# Shaping a minibinder for a putative pre-16S rRNA nuclease

The target is a putative pre-16S rRNA nuclease from Verrucomicrobiota, or possibly one domain of it: MNYLGIDWGEKRIGLAFADEIGIAMPLQAAVAASKKERMRHIAEMITQRRAQELVVGYPLNMDGSIGFKAKEVDVFIEELEKRFRLPIHRVDERLSSHSVEQGLRGQKKKPTRQSGEIDSRAAALILQDFIEERSIRSGL

The starting design is a 64-residue minibinder: DDDDDDDDDDLDQINFYLDQFKGISKRFDFMRRRLLKMLSSPSLTKSKKKKMLQRLHYYFYYFN

Backbone model:
């Protein structure tokens, strides 16, 4: 199964890819100035990577309620549905970033010099969480 | 000849990276267990093992 992971932001959209091996890898973020060009970049990645399902981070409030940011993501998801007609999965972001920051504490993060690299790393972690969660539920 | 089997070297390197996941977080523990199960599958080809190794190496570089 080929997945595209997406960490939506107003100005930068982090992207990640995974295939049957199930190790999520960051891709070049969509950082073009216009919303239309950022969506075009996503379309190019879907085609190039032959993505079959989309996985989008969903920024719930810490109490689990739907806040302003989650509603913005919902608008973005509606655009994805209109354009690509692929299954889209929402992944709760509340728990994922804390676990990863602590996970490699003996090895320091390298400085990022590319616009959107942090966003695409977030997309990869979101996608990795989805893959592991799906694997646990399926028992396969 | 048998001492230079690339498949055995790839497996050793994969196990080295996966051992680094132990005890870091629940996500890495689940990921480690899933990948170890995949490695024991008779359907896992040498090509897929090479891809796994390359991605684990990049993963440590990117998240280190």
């Amino acid at each position: 199964m080929n997945y595209l992971g997406i960490d939506w932001g107003e100005k930068r959209i982090g992207l990640a890819f995974a295939d049957e091996i199930g190790i999520a890898m960051p891709l070049q973020a969509a950082v073009a100035a216009s919303k239309k060009e950022r969506m075009r970049h996503i379309a190019e990645m879907i085609t190039q990577r032959r993505a079959q399902e989309l996985v989008v981070g969903y920024p719930l409030n810490m109490d689990g309620s739907i806040g302003f940011k989650a509603k913005e993501v919902d608008v973005f998801i509606e655009e994805l549905e209109k354009r690509f007609r692929l299954p889209i999965h929402r992944v709760d972001e509340r728990l994922s970033s804390h676990s990863v920051e602590q996970g490699l504490r003996g090895q320091k993060k390298k400085p990022t010099r590319q616009s959107g690299e942090i966003d695409s790393r977030a997309a990869a972690l979101i996608l990795q969480d989805f893959i592991e969660e799906r694997s646990i539920r399926s028992g396969l | 000849d048998d001492d230079d089997d690339d498949d055995d070297d790839d497996l050793d390197q994969i196990n080295f990276y996966l051992d680094q996941f132990k005890g870091i977080s629940k996500r890495f523990d689940f990921m480690r267990r899933r990948l170890l199960k995949m490695l024991s599958s008779p359907s896992l080809t040498k090509s897929k093992k090479k891809k796994m190794l390359q991605r684990l190496h990049y993963y440590f570089y990117y998240f280190n």

The site centers on a target loop running from D19 to P26, where the greasy side chains of I21, I23 and M25 follow two acids, D19 and E20. Beside it, a target helix presents R121, L125, Q128, D129 and E132. The binder meets this surface mainly with its second and third helices.

Nothing here has been tested at the bench: the structures and all effects on binding are a model's predictions. Each step makes one or more swaps in the binder and is compared with the parent, the best design up to that point.

## 1. What does M31->H do?

It is predicted to weaken binding. In the parent, this second-helix methionine lies against the target's I23, Q128 and E132. Histidine keeps I23 and adds a hydrogen bond to E132, but leaves Q128, and the binder shifts, breaking its R34 salt bridge to the target's E132. A polar ring may be a poor substitute for a greasy chain next to I23.

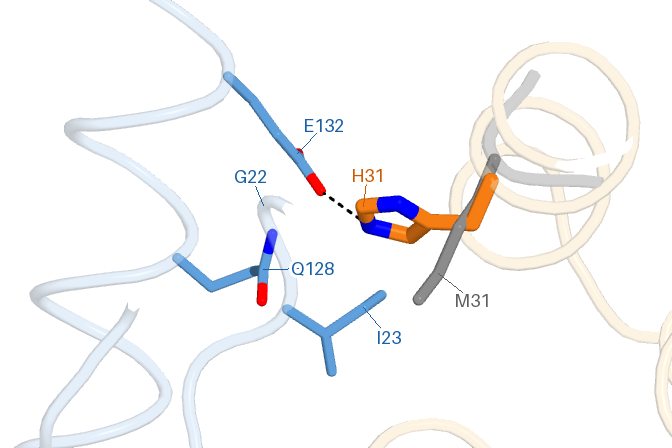
M31->H near target G22, I23, Q128 and E132, with the old binder laid onto the new pose; close-ups show the old side chain gray, the new one orange and target residues blue. Each close-up shows one of several predicted models, with close polar atoms joined by dashes; the text follows the consensus of the predictions, so the two can differ.

## 2. How does F28->L fare?

The swap is predicted to be neutral. Neither side chain at this second-helix position makes steady contact with the target, which probably explains the tolerance. The parent stays.

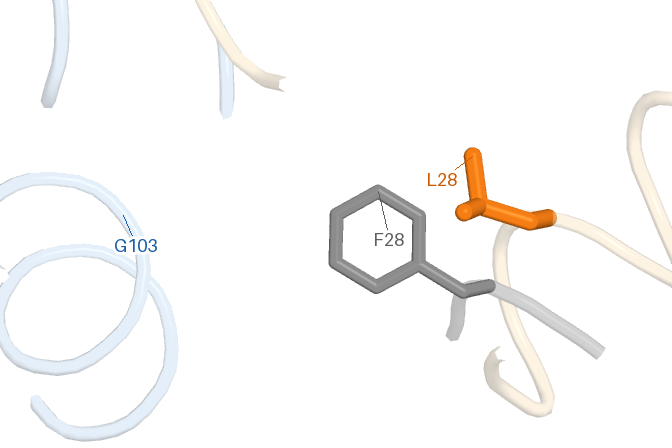
F28->L with target G103.

## 3. What follows from R55->M?

The variant is predicted to bind more weakly. Arginine, on the third helix, rests on the target's I23 and M25 while forming a salt bridge with D19. Methionine keeps the greasy contacts and adds I21, but cannot pair with the acid. Leaving D19 without this polar partner is a likely cost.

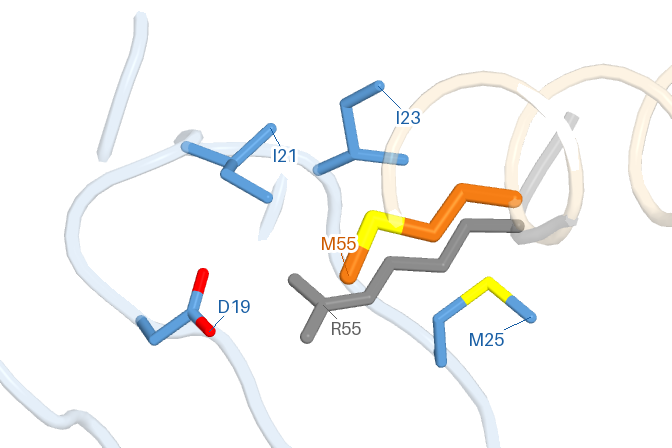
R55->M with target D19, I21, I23 and M25.

## 4. Does I24->F make a difference?

Little change in binding is expected, and the swap is not kept. The loop isoleucine touches the target's G103 and L104, whereas phenylalanine finds no lasting partner. That outlying contact seems to contribute little.

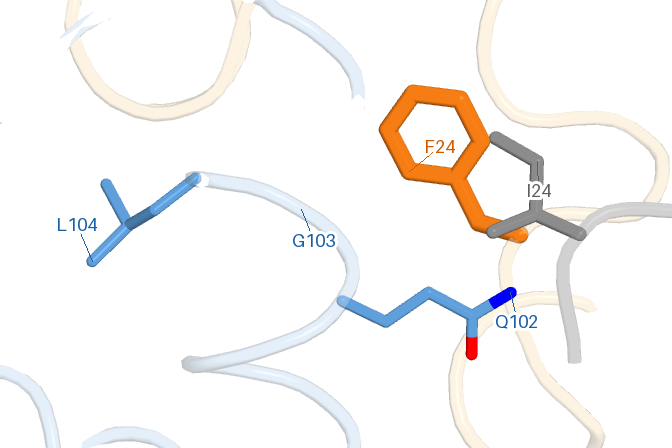
I24->F with target Q102, G103 and L104.

## 5. What happens with M31->K?

This swap is predicted to be strongly deleterious. The model can no longer place the binder with confidence, so there are no new contacts to read. Although the target's acidic E132 is close, lysine would also bring a charge toward I23, where methionine offers a nonpolar surface.

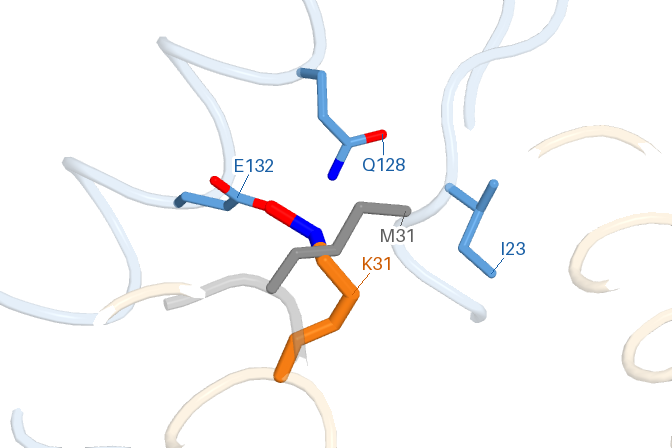
M31->K with target I23, Q128 and E132.

## 6. What is the effect of Y59->R?

It is expected to hurt. The third-helix tyrosine leans on the target's I23; arginine instead hydrogen-bonds to Q128 and the backbone of A24. The binder's M31 also loses I23, and its F63 loses the target's L125. Two hydrogen bonds apparently do not repay the lost hydrophobic packing.

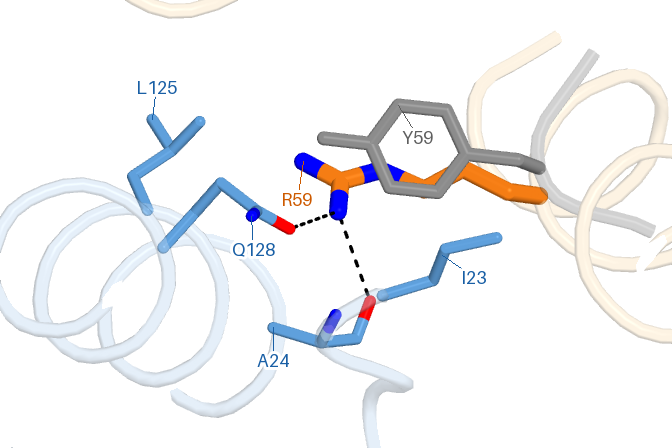
Y59->R with target I23, A24, L125 and Q128.

## 7. Where does M38->A leave the design?

Predicted binding is about the same, so the parent stands. Alanine, on the second helix, still touches the target's I21 as methionine does, while the binder shifts and exchanges some contacts along the target helix. A long side chain seems unnecessary here.

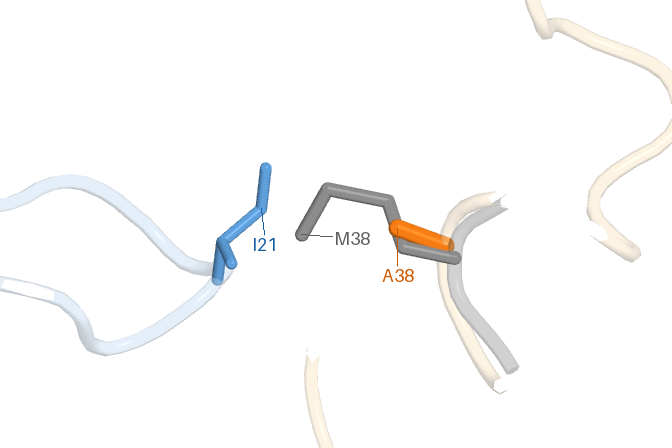
M38->A with target I21, the old binder laid onto the new pose.

## 8. What comes of R34->P?

Weaker binding is predicted, with no reliable pose. The parent's arginine hydrogen-bonds to the target backbone at I21 and G22 and forms a salt bridge with E132, spanning both halves of the site. Proline can do neither and tends to disrupt helices, so either effect could be responsible.

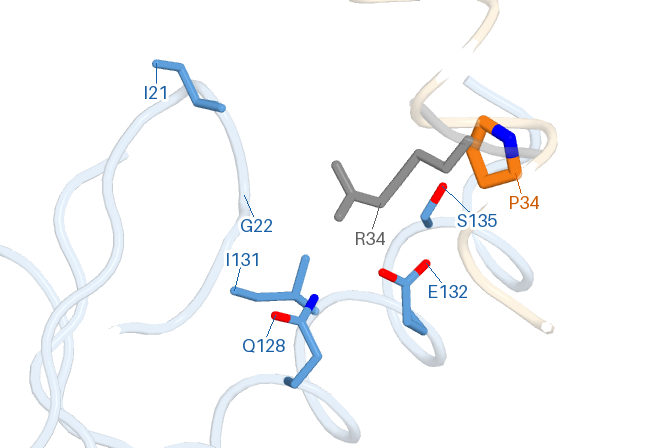
R34->P laid onto the parent's pose, with target I21, G22, Q128, I131, E132 and S135.

## 9. How does L35->E turn out?

It is expected to hurt badly, and the binder's placement becomes uncertain. Leucine, on the second helix, sits against the target's I23. Glutamate would put a charge into that greasy contact, probably paying heavily to shed its water.

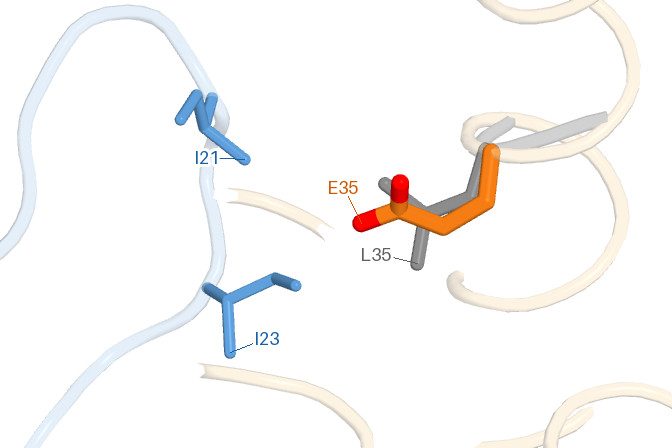
L35->E laid onto the parent's pose, with target I21 and I23.

## 10. What about S25->Y?

The design is predicted to bind more weakly and has no dependable pose. This loop serine makes no steady contact with the target, so the contacts do not explain the result.

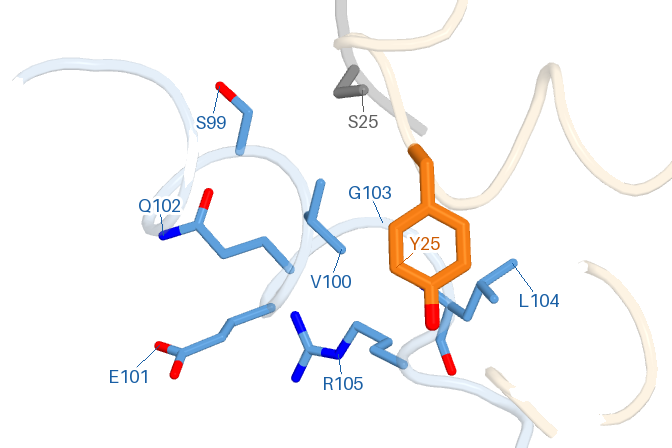
S25->Y laid onto the parent's pose, with target S99 through R105.

## 11. What does R27->K + L35->F do?

The pair is predicted to be strongly deleterious, leaving the pose unresolved. In the parent, the second-helix R27 forms a salt bridge with the target's D129, and L35 meets the target's I23. Lysine keeps the charge but has less reach and fewer hydrogen-bond donors, while phenylalanine adds bulk. Either could be at fault.

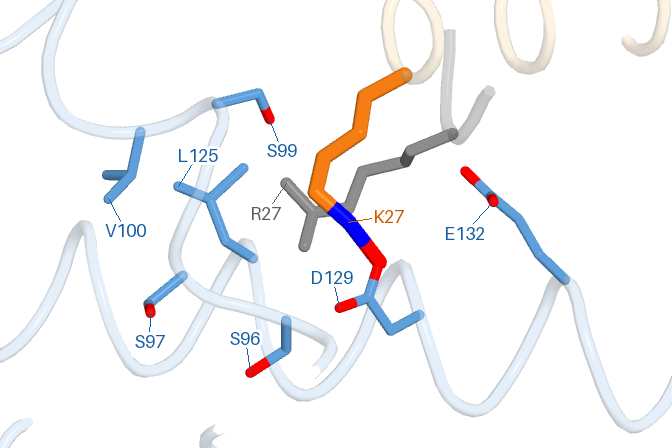
R27->K with target S96, S97, S99, V100, L125, D129 and E132.

## 12. And R27->F + L35->Y?

Much weaker binding is predicted, again without a trustworthy pose. Phenylalanine cannot form the salt bridge to the target's D129, and tyrosine may crowd its I23. Both this pair and the previous one put a ring at binder position 35, but neither separates that change from the loss of R27.

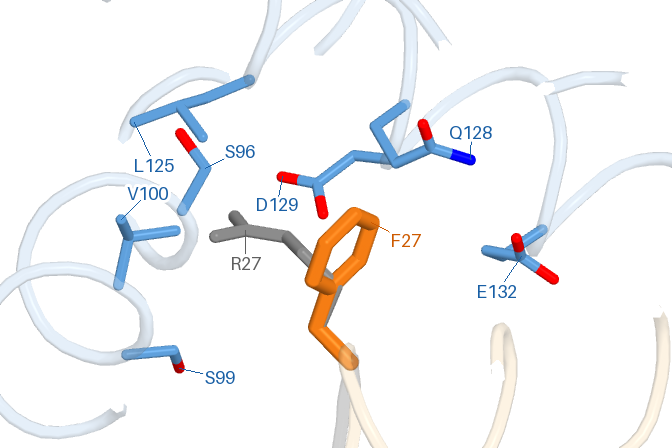
R27->F laid onto the parent's pose, with target S96, S99, V100, L125, Q128, D129 and E132.

## 13. How does K51->Y affect binding?

It is expected to hurt a great deal, and no convincing complex emerges. The third-helix lysine lies along the target's I21, near the acids D19 and E20. A bulky, uncharged ring may suit that spot less well than a flexible chain with a positive tip.

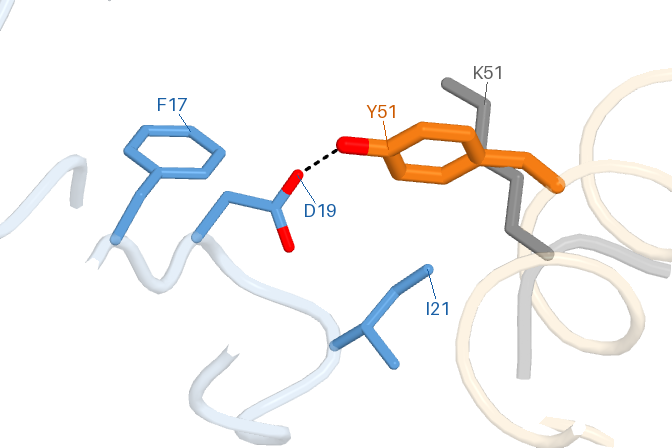
K51->Y with target F17, D19 and I21.

## 14. What does Y62->N change?

The variant is predicted to bind more tightly and becomes the parent. Near the end of the third helix, tyrosine packs against the target's R121 and hydrogen-bonds to it through the backbone. Asparagine keeps only the hydrogen bond. The binder shifts, moving its F30 from the target's I136 onto I131, E132 and S135. Removing the ring may let it settle better, though the contacts give no clear cause.

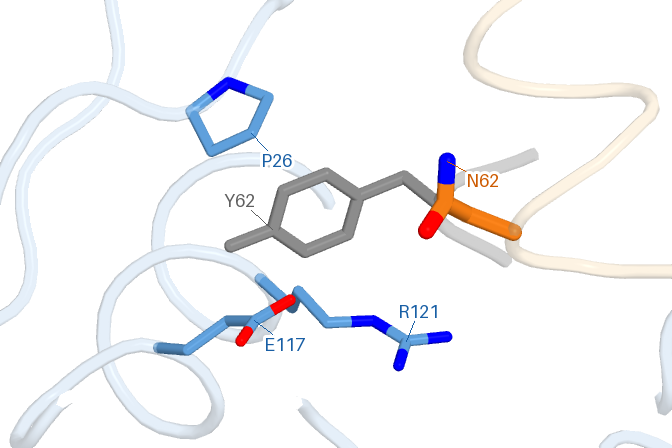
Y62->N with target P26, E117 and R121.

## 15. What is the result of M31->I?

This swap is predicted to be strongly beneficial and is carried forward. Methionine in the current parent touches the target's I23 and Q128; isoleucine touches only I23. The binder's Y59 gains a hydrogen bond to Q128, and its R34 gains one to the target's E20 backbone, while a few other contacts lapse.

Together with the histidine and lysine results on the earlier parent, this suggests that the position wants a nonpolar side chain. Isoleucine's compact shape may also leave Q128 more accessible.

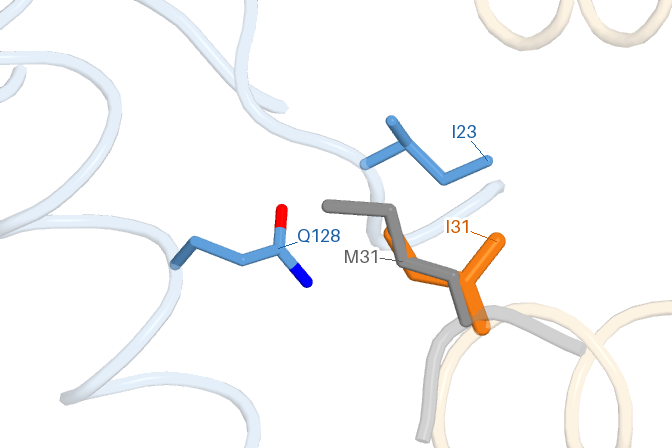
M31->I with target I23 and Q128.

## 16. How does F30->T compare?

Binding is predicted to be weaker. The second-helix phenylalanine covers the target's E132 and S135, while threonine reaches only E132. The binder's neighboring I31 also slips from the target's I23 toward Q128 and E132. The broad ring may help hold this helix in position.

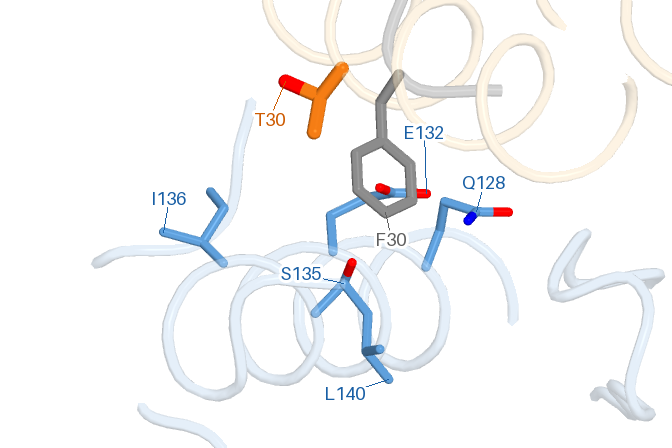
F30->T with target Q128, E132, S135, I136 and L140.

## 17. What happens with K51->R + R55->Y?

The pair is expected to help, and it gives the new parent. At binder position 51, arginine keeps lysine's contact with the target's I21 and adds salt bridges to D19 and E20. At 55, tyrosine gives up the target's F17 and the D19 salt bridge, but hydrogen-bonds to D19 and still covers I21, I23 and M25.

Unlike R55->M, this combination keeps polar partners on D19, which plausibly matters. Neither swap is tried alone, so the credit cannot be divided.

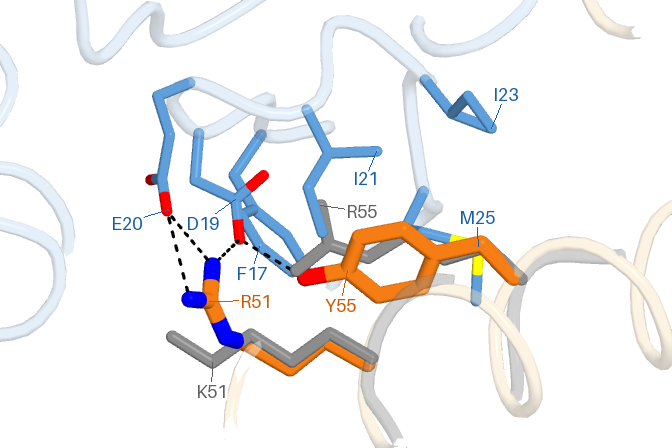
K51->R + R55->Y with target F17, D19, E20, I21, I23 and M25.

## 18. What follows from M38->I + Y58->H?

Together they are predicted to weaken binding greatly. Isoleucine still meets the target's I21, and histidine, on the third helix, still meets M25 and P26. The binder's adjacent Y59, however, loses its packing and backbone hydrogen bond with the target's A24. A smaller, more polar ring at 58 or a branched side chain at 38 could be responsible; the contacts hardly account for so large a drop.

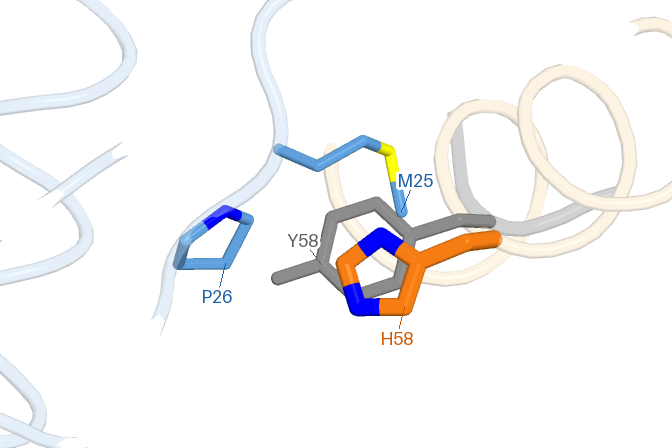
Y58->H with target M25 and P26.

## Which design comes out best?

The design from step 17 carries M31->I + K51->R + R55->Y + Y62->N. It has a confidently modelled interface and is predicted to bind much more tightly than the start.

Its sequence is: DDDDDDDDDDLDQINFYLDQFKGISKRFDFIRRRLLKMLSSPSLTKSKKKRMLQYLHYYFYNFN

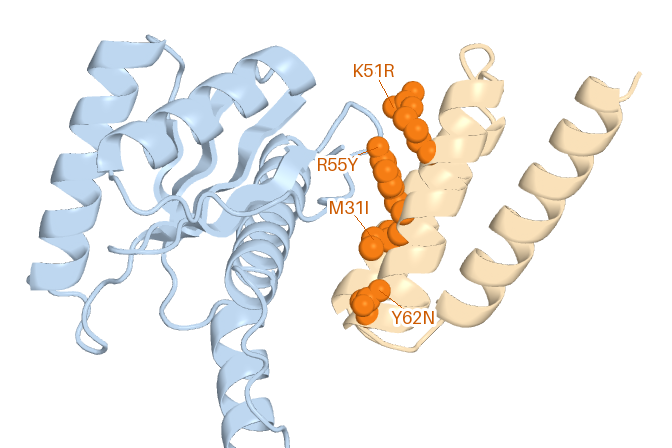
The whole final complex, with the target pale blue, the binder pale orange and side chains that differ from the start as orange spheres.

## What does this target want from a binder?

The predictions favor hydrophobic cover for the target's I21, I23 and M25. Binder I31, L35 and Y59 surround I23, while Y55 spans all three and Y58 lies over M25 and P26. Isoleucine is the best choice tried at 31, and leucine the safest at 35.

Around that core, they favor polar partners for the target's acids: binder R51 for D19 and E20, the Y55 hydroxyl for D19, and R27 for D129 and E132, though R27 is never changed alone. Binder R34 grips the target loop's backbone, F30 supplies a broad face against the target helix, and the smaller asparagine is preferred to tyrosine at 62. Binder positions 24, 28 and 38 each tolerate the one single swap tried.

The predictions argue against charges at binder positions 31, 35 and 59, histidine at 31, proline at 34, and tyrosine at 25 or 51. Rings at 35 and histidine at 58 are suspect, but appear only in paired swaps. Above all, they disfavor trading away the packing on the target's I23 for extra hydrogen bonds.